# Residue-by-residue changes in a minibinder against ComFB

The target is the late competence development protein ComFB from Thermotogota.

Target sequence: MNKGDSPFLFENIMELVVDEVIEDLLKVPTLQVCRCDRCYIDIKALALNRLPPKYVVTERGEIFAKLGTFRNQVRVDVLKAVIEAIEIVRQRPSHSALSPVFKKE

Starting binder sequence: NERIRRLEEIIEALRQLVNALKIAIEVAKERHRSGELSEDLLQAILLVYRKKIRMSRRAIRRLEREVEELRREEAQQ

The structures described here are computed models, and every change in binding was likewise a prediction, not a measurement.

1. The first variant carried L41Y, near the start of the binder's helix 2. Per the model, this replacement probably impairs recognition of the target, and severely. In the baseline, L41 lay against the target's L31, I83, I86 and E87, a mostly apolar setting. With Y41, the model no longer settled on a dependable placement of the binder, so there were no new contacts to read. A likely reason is size: tyrosine is bulkier than leucine and carries a polar hydroxyl. The baseline stayed as it was.

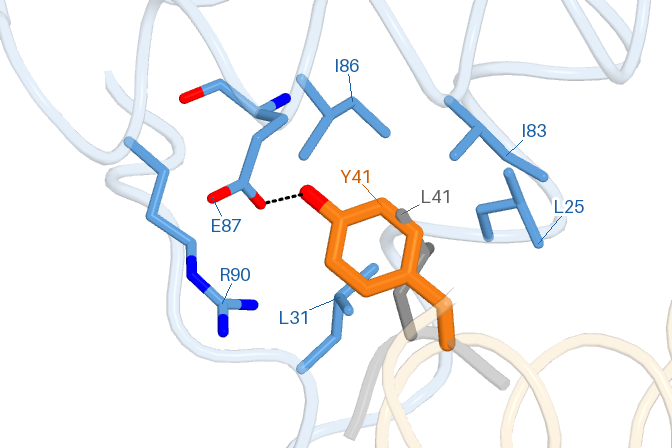
L41Y, with the old side chain in gray, the new one in orange and the target's residues, among them L31, I83, I86 and E87, in blue. These views use one predicted model apiece and draw its polar contacts as dashes; the text follows the consensus of the predictions, so the two can differ.

2. The same binder position was changed again, this time with L41N. L41N: a much worse binder, as predicted. The leucine's contacts with the target's L31, I83, I86 and E87 were again the ones at stake, and again the model gave no trustworthy pose for the variant. Asparagine is shorter than leucine and polar, so it probably could not replace the apolar contact that leucine made with L31, I83 and I86. The baseline was kept.

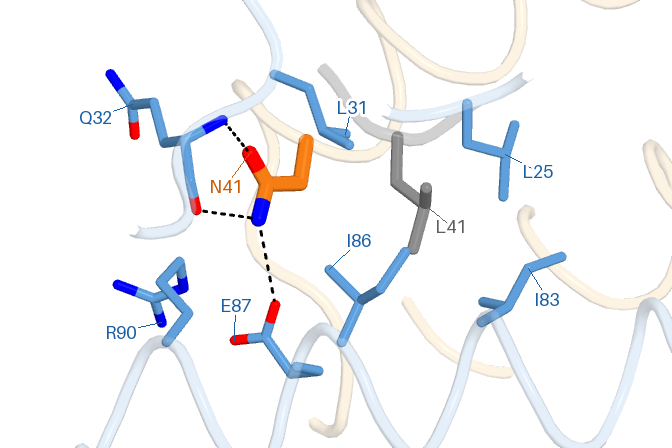
L41N, shown with target residues L31, Q32, I83, I86 and E87.

3. The next replacement was A24R, in the middle of the binder's helix 1. According to the prediction, the A24R variant binds the target far worse than the baseline. A24 was a small residue that only grazed the target's V76 and L79. Once arginine took its place, the modelled complex lost its definition. The probable problem is that a long, charged side chain had to fit where only a methyl group had been, beside two apolar target residues. The baseline did not change.

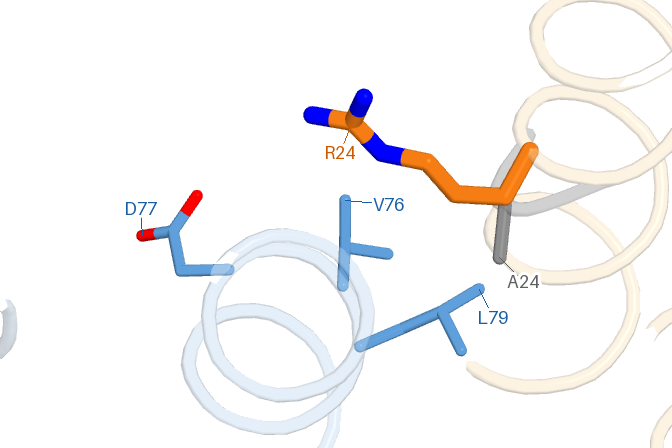
A24R, shown with target residues V76, D77 and L79.

4. I45A shortened a side chain in the binder's helix 2. Predicted annotation for I45A: strongly affinity-reducing. I45 had rested against the target's L25, L79 and I83; A45 made only slight contact with L25 and I83. Losses also appeared on helix 1, where I23 no longer touched the target's V76, V27 no longer touched K80, and R31 gave up its salt bridge with E84. The binder's K52 now sat near the target's R75, which has the same charge. Alanine probably left too little apolar surface to hold the two proteins together here. The baseline remained in place.

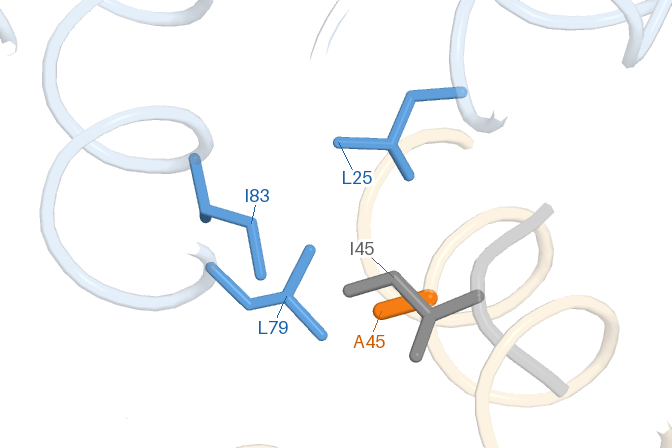
I45A, shown with target residues L25, L79 and I83.

5. D40E lengthened an acidic side chain at the start of the binder's helix 2. Per the model, this replacement probably impairs recognition of the target. D40 had touched the target's L31, hydrogen-bonded to the backbone of Q32 and formed a salt bridge with R90. E40 kept all three and added contact with the side chain of Q32. The listed contacts therefore do not explain the loss; the extra length of glutamate may have suited the site less well. The baseline was unchanged.

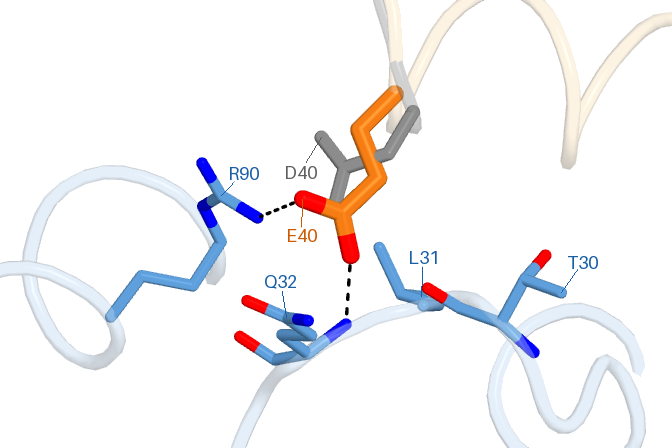
D40E, shown with target residues T30, L31, Q32 and R90.

6. I45Y returned to the binder position tried as alanine, now with a large aromatic residue. I45Y: a far worse binder, by the model's estimate. The isoleucine's contacts were with the target's L25, L79 and I83, all apolar. With Y45, no reliable arrangement of the complex emerged. Tyrosine is larger than isoleucine and has a polar end, and probably did not fit among these residues. Isoleucine stayed in the baseline.

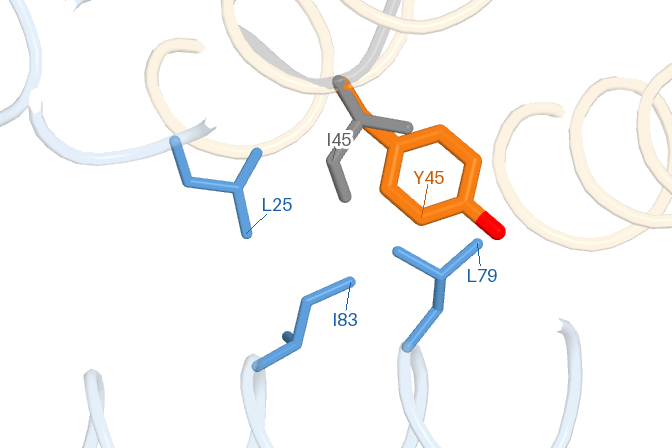
I45Y, shown with target residues L25, L79 and I83.

7. L37Y fell in the loop between the binder's two helices. According to the prediction, the L37Y variant binds the target far worse than the baseline. Y37 still touched the target's I83, just as L37 had. The differences lay elsewhere: the binder's I23 and V27 lost their contacts with the target's V76 and K80, and the backbone hydrogen bond from S38 to E87 disappeared. The bulk of the aromatic ring may have disturbed the fit around the loop. The baseline was retained.

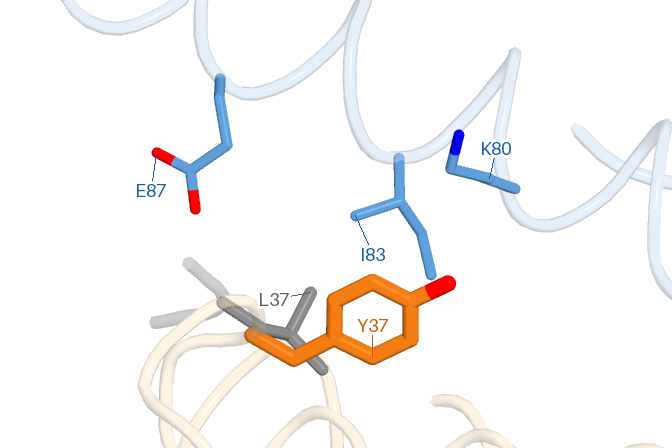
L37Y, shown with target residues K80, I83 and E87.

8. D40M replaced the binder's acidic residue with an uncharged one. Predicted annotation for D40M: affinity-reducing. M40 lay against the target's L31, Q32 and R90, but the salt bridge with R90 and the hydrogen bond to the backbone of Q32 were gone. The neighboring S38 also lost its hydrogen bond to R90. Methionine has no charge to pair with the target's arginine, which probably accounts for at least part of the loss. D40 stayed in the baseline.

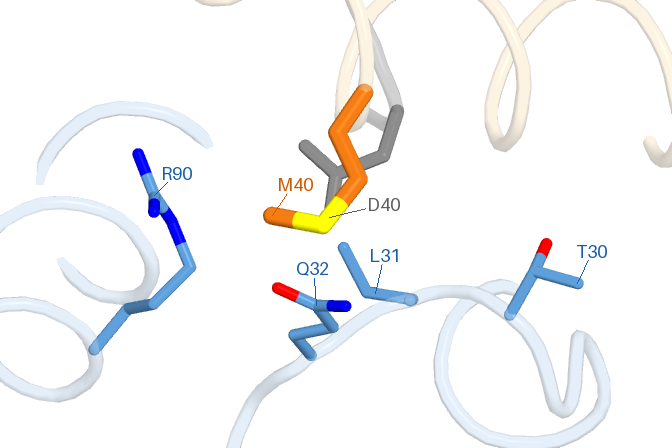
D40M, shown with target residues T30, L31, Q32 and R90.

9. L41K put a long, positively charged side chain at binder position 41. Per the model, this replacement probably impairs recognition of the target, by a large margin. The leucine's contacts with the target's L31, I83, I86 and E87 were all lost. The binder was modelled in a different pose, in which K41 had no lasting contact with the target. Lysine's charge was probably a poor match for the apolar residues that leucine had covered. The baseline stayed the same.

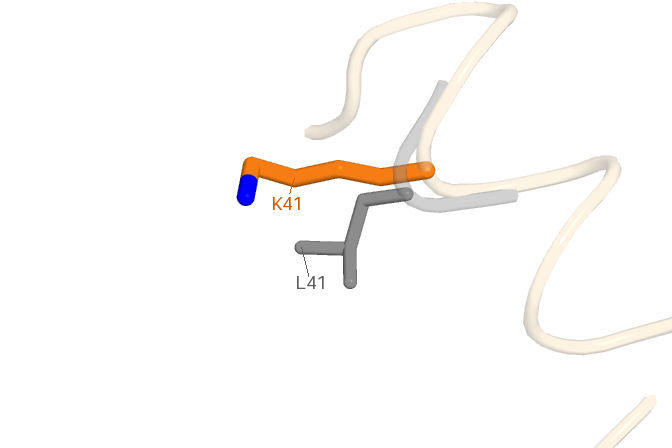
L41K, with the old binder laid onto the new pose and no target residue close enough to be drawn.

10. A20M enlarged an apolar side chain on the binder's helix 1. A20M: a better binder, according to the model. A20 had touched only the target's N72, whereas M20 reached both N72 and V76. The binder's K52, on helix 2, also gained a salt bridge with the target's E20. The longer apolar side chain probably helped by covering more of the target's surface. A20M was carried forward into the baseline.

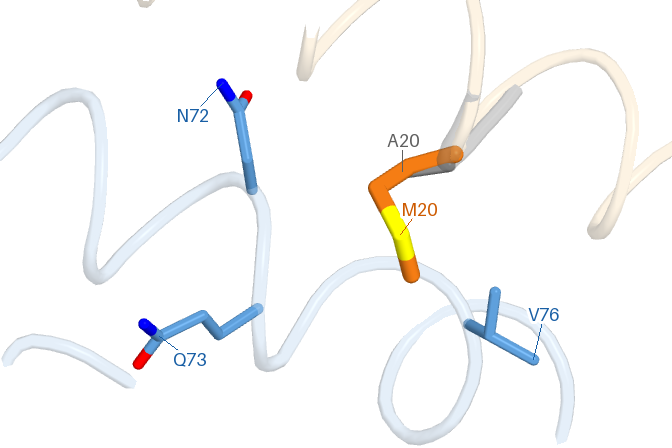
A20M, shown with target residues N72, Q73 and V76.

11. A13V, one residue from the next set of contacts along helix 1, was made on the baseline that already held M20. According to the prediction, the A13V variant binds the target better than that baseline. A13 had contributed a backbone hydrogen bond to the target's N72. V13 kept it and added side-chain contact with A65 and G68. The binder's Q16 also gained contact with N72, including a hydrogen bond. Valine's extra apolar surface probably filled space that alanine had left open. The baseline now carried both A20M and A13V.

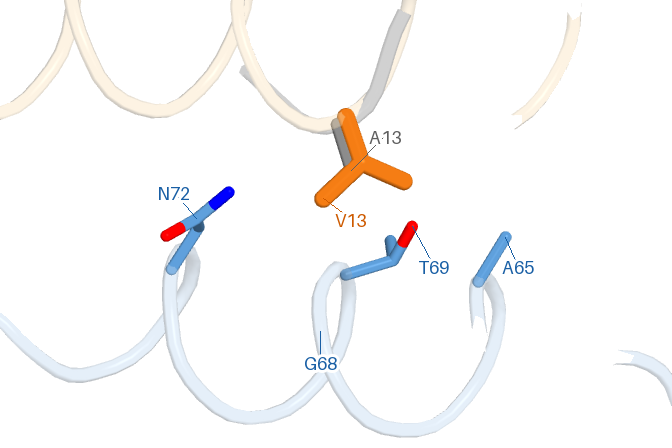
A13V, shown with target residues A65, G68, T69 and N72.

12. E64Q removed a negative charge from the binder's helix 2. Predicted annotation for E64Q: affinity-neutral. Neither E64 nor Q64 had any steady contact with the target. With the position away from the interface, losing its charge probably had little to act on. The baseline kept E64.

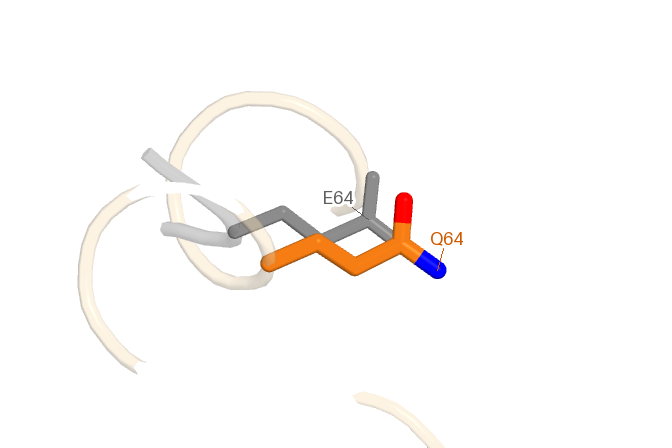
E64Q, with no target residue close enough to be drawn.

13. A44R placed a long, charged residue on the binder's helix 2. Per the model, this replacement probably impairs recognition of the target, and heavily. A44 had sat against the target's V28. The variant with R44 had no well-defined placement on the target. Arginine is far larger than alanine and charged, so it probably could not be accommodated beside this valine. The baseline kept A44.

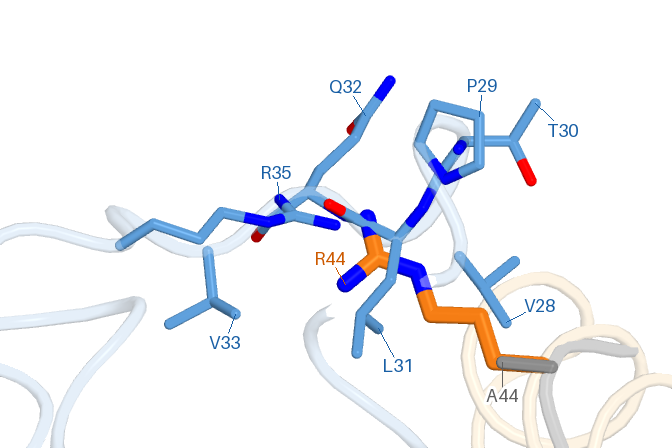
A44R, laid onto the earlier design's pose and shown with target residues including V28, L31, Q32 and R35.

14. L37Q brought a polar side chain to the loop position tried earlier as tyrosine. L37Q: no real change in binding, as predicted. Q37 kept the contact with the target's I83. The binder's R31 lost a hydrogen bond to the backbone of K80, without a clear cost overall. Glutamine is close to leucine in size, which may be why it was tolerated where the larger tyrosine was not. The baseline kept L37.

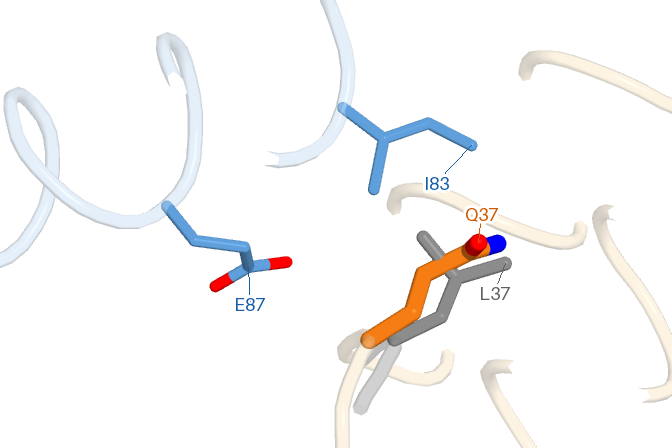
L37Q, shown with target residues I83 and E87.

15. K52R exchanged one positively charged residue for another on the binder's helix 2. According to the prediction, the K52R variant binds the target about as well as the baseline. K52 had formed salt bridges with the target's E20 and D24, and R52 formed both as well, though it also came near the like-charged R75. Keeping the positive charge probably preserved what mattered here. The baseline kept K52.

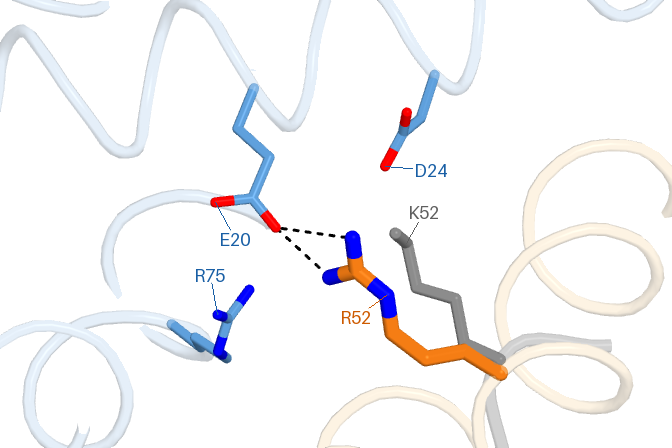
K52R, shown with target residues E20, D24 and R75.

16. L41N was tried again, now alongside V13 and M20. Predicted annotation for L41N: strongly affinity-reducing. This time the contacts could be read. N41 touched the target's L31 and Q32, and hydrogen-bonded to E87 and to the backbone of Q32, but the contacts with I83 and I86 were lost. M20 gained contact with V76, while S38 lost its side-chain hydrogen bonds to E87 and R90, and R31 lost its bond to the backbone of K80. The new polar contacts probably did not make up for the lost apolar ones. The baseline kept L41.

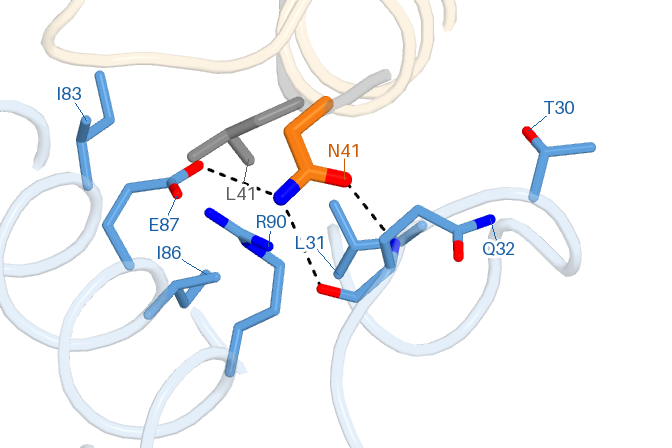
L41N, shown with target residues L31, Q32, I83, I86, E87 and R90.

17. V13L lengthened the apolar side chain at binder position 13. Per the model, this replacement probably leaves recognition of the target intact. V13 had touched the target's A65 and G68; L13 touched G68 and T69 and kept the backbone hydrogen bond to N72. M20 gained contact with V76, but L17 lost its contacts with N72 and R75's neighbor remained the only part of that patch in question, while R31 lost its bond to the backbone of K80. Both residues are apolar, which probably explains the similar result. The baseline kept V13.

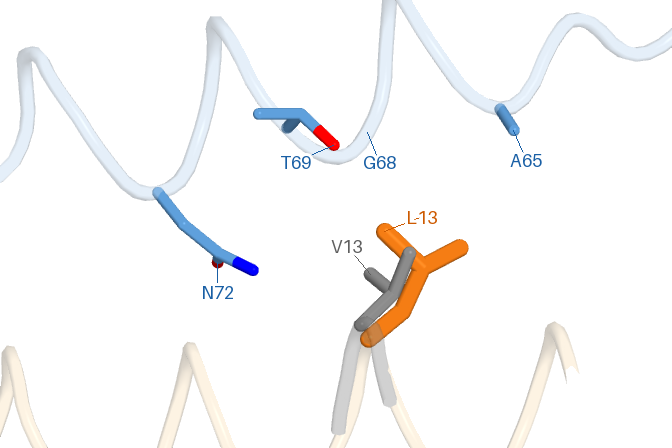
V13L, shown with target residues A65, G68, T69 and N72.

18. Q16E gave a polar residue on the binder's helix 1 a negative charge. Q16E: no clear change in binding, by prediction. Q16 had touched the target's T69 and N72 and hydrogen-bonded to N72. E16 kept only the contact with N72. The contacts alone would suggest a loss, so they do not explain the result; this hydrogen bond may simply contribute little. The baseline kept Q16.

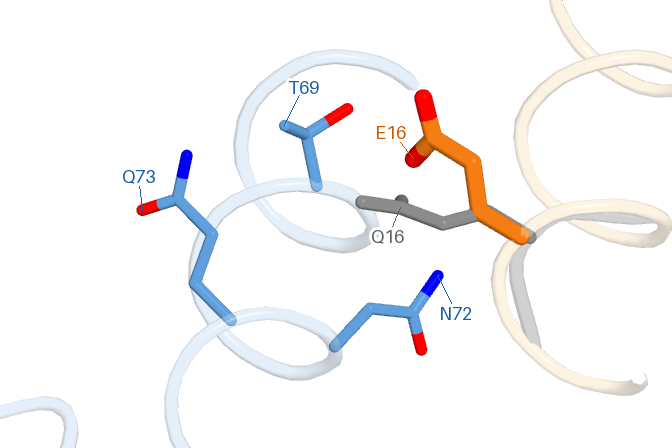
Q16E, shown with target residues T69, N72 and Q73.

The best design overall was therefore the starting binder with two replacements, A20M and A13V. It was predicted to bind far better than the start.

Final binder sequence: NERIRRLEEIIEVLRQLVNMLKIAIEVAKERHRSGELSEDLLQAILLVYRKKIRMSRRAIRRLEREVEELRREEAQQ

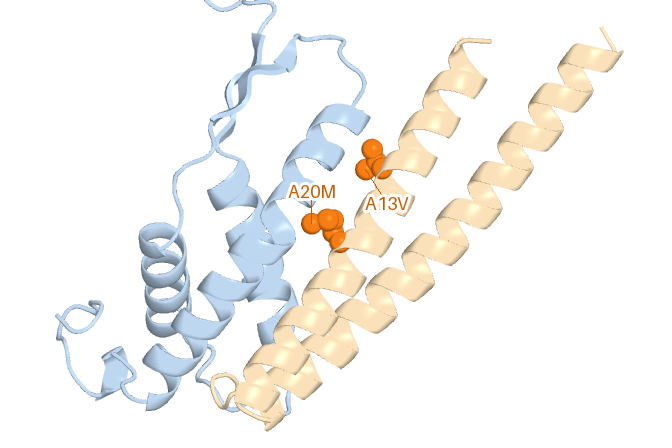
The whole final complex, with the target in pale blue, the binder in pale orange and the side chains that differ from the start as orange spheres.

Taken together, the predictions favor a binder that covers this target's apolar surface with side chains of the right size and places charges only where they find a partner. Binder positions 41 and 45 carried much of the interface. Position 41 favored leucine against the target's L31, I83 and I86; tyrosine, asparagine and lysine were all far worse. Position 45 favored isoleucine against L25, L79 and I83, with alanine apparently too small and tyrosine too large.

On helix 1, position 20 favored methionine over alanine beside N72 and V76, and position 13 favored valine over alanine near A65 and G68, with leucine about equal to valine. Growth was not welcome everywhere: arginine was far worse than alanine at position 24, near V76 and L79, and at position 44, against V28. Those trials changed size and charge together, so they cannot say which did the harm.

Among the charged positions, 40 favored aspartate, facing R90 and the backbone of Q32. Methionine lost those polar contacts, yet glutamate kept them and was still worse, so charge alone was not enough. Position 52 needed a positive charge facing E20 and D24, and lysine and arginine served about equally. Position 37, beside I83, accepted leucine or glutamine but not tyrosine. Position 16 accepted glutamine or glutamate, and position 64, away from the target, accepted the loss of its charge.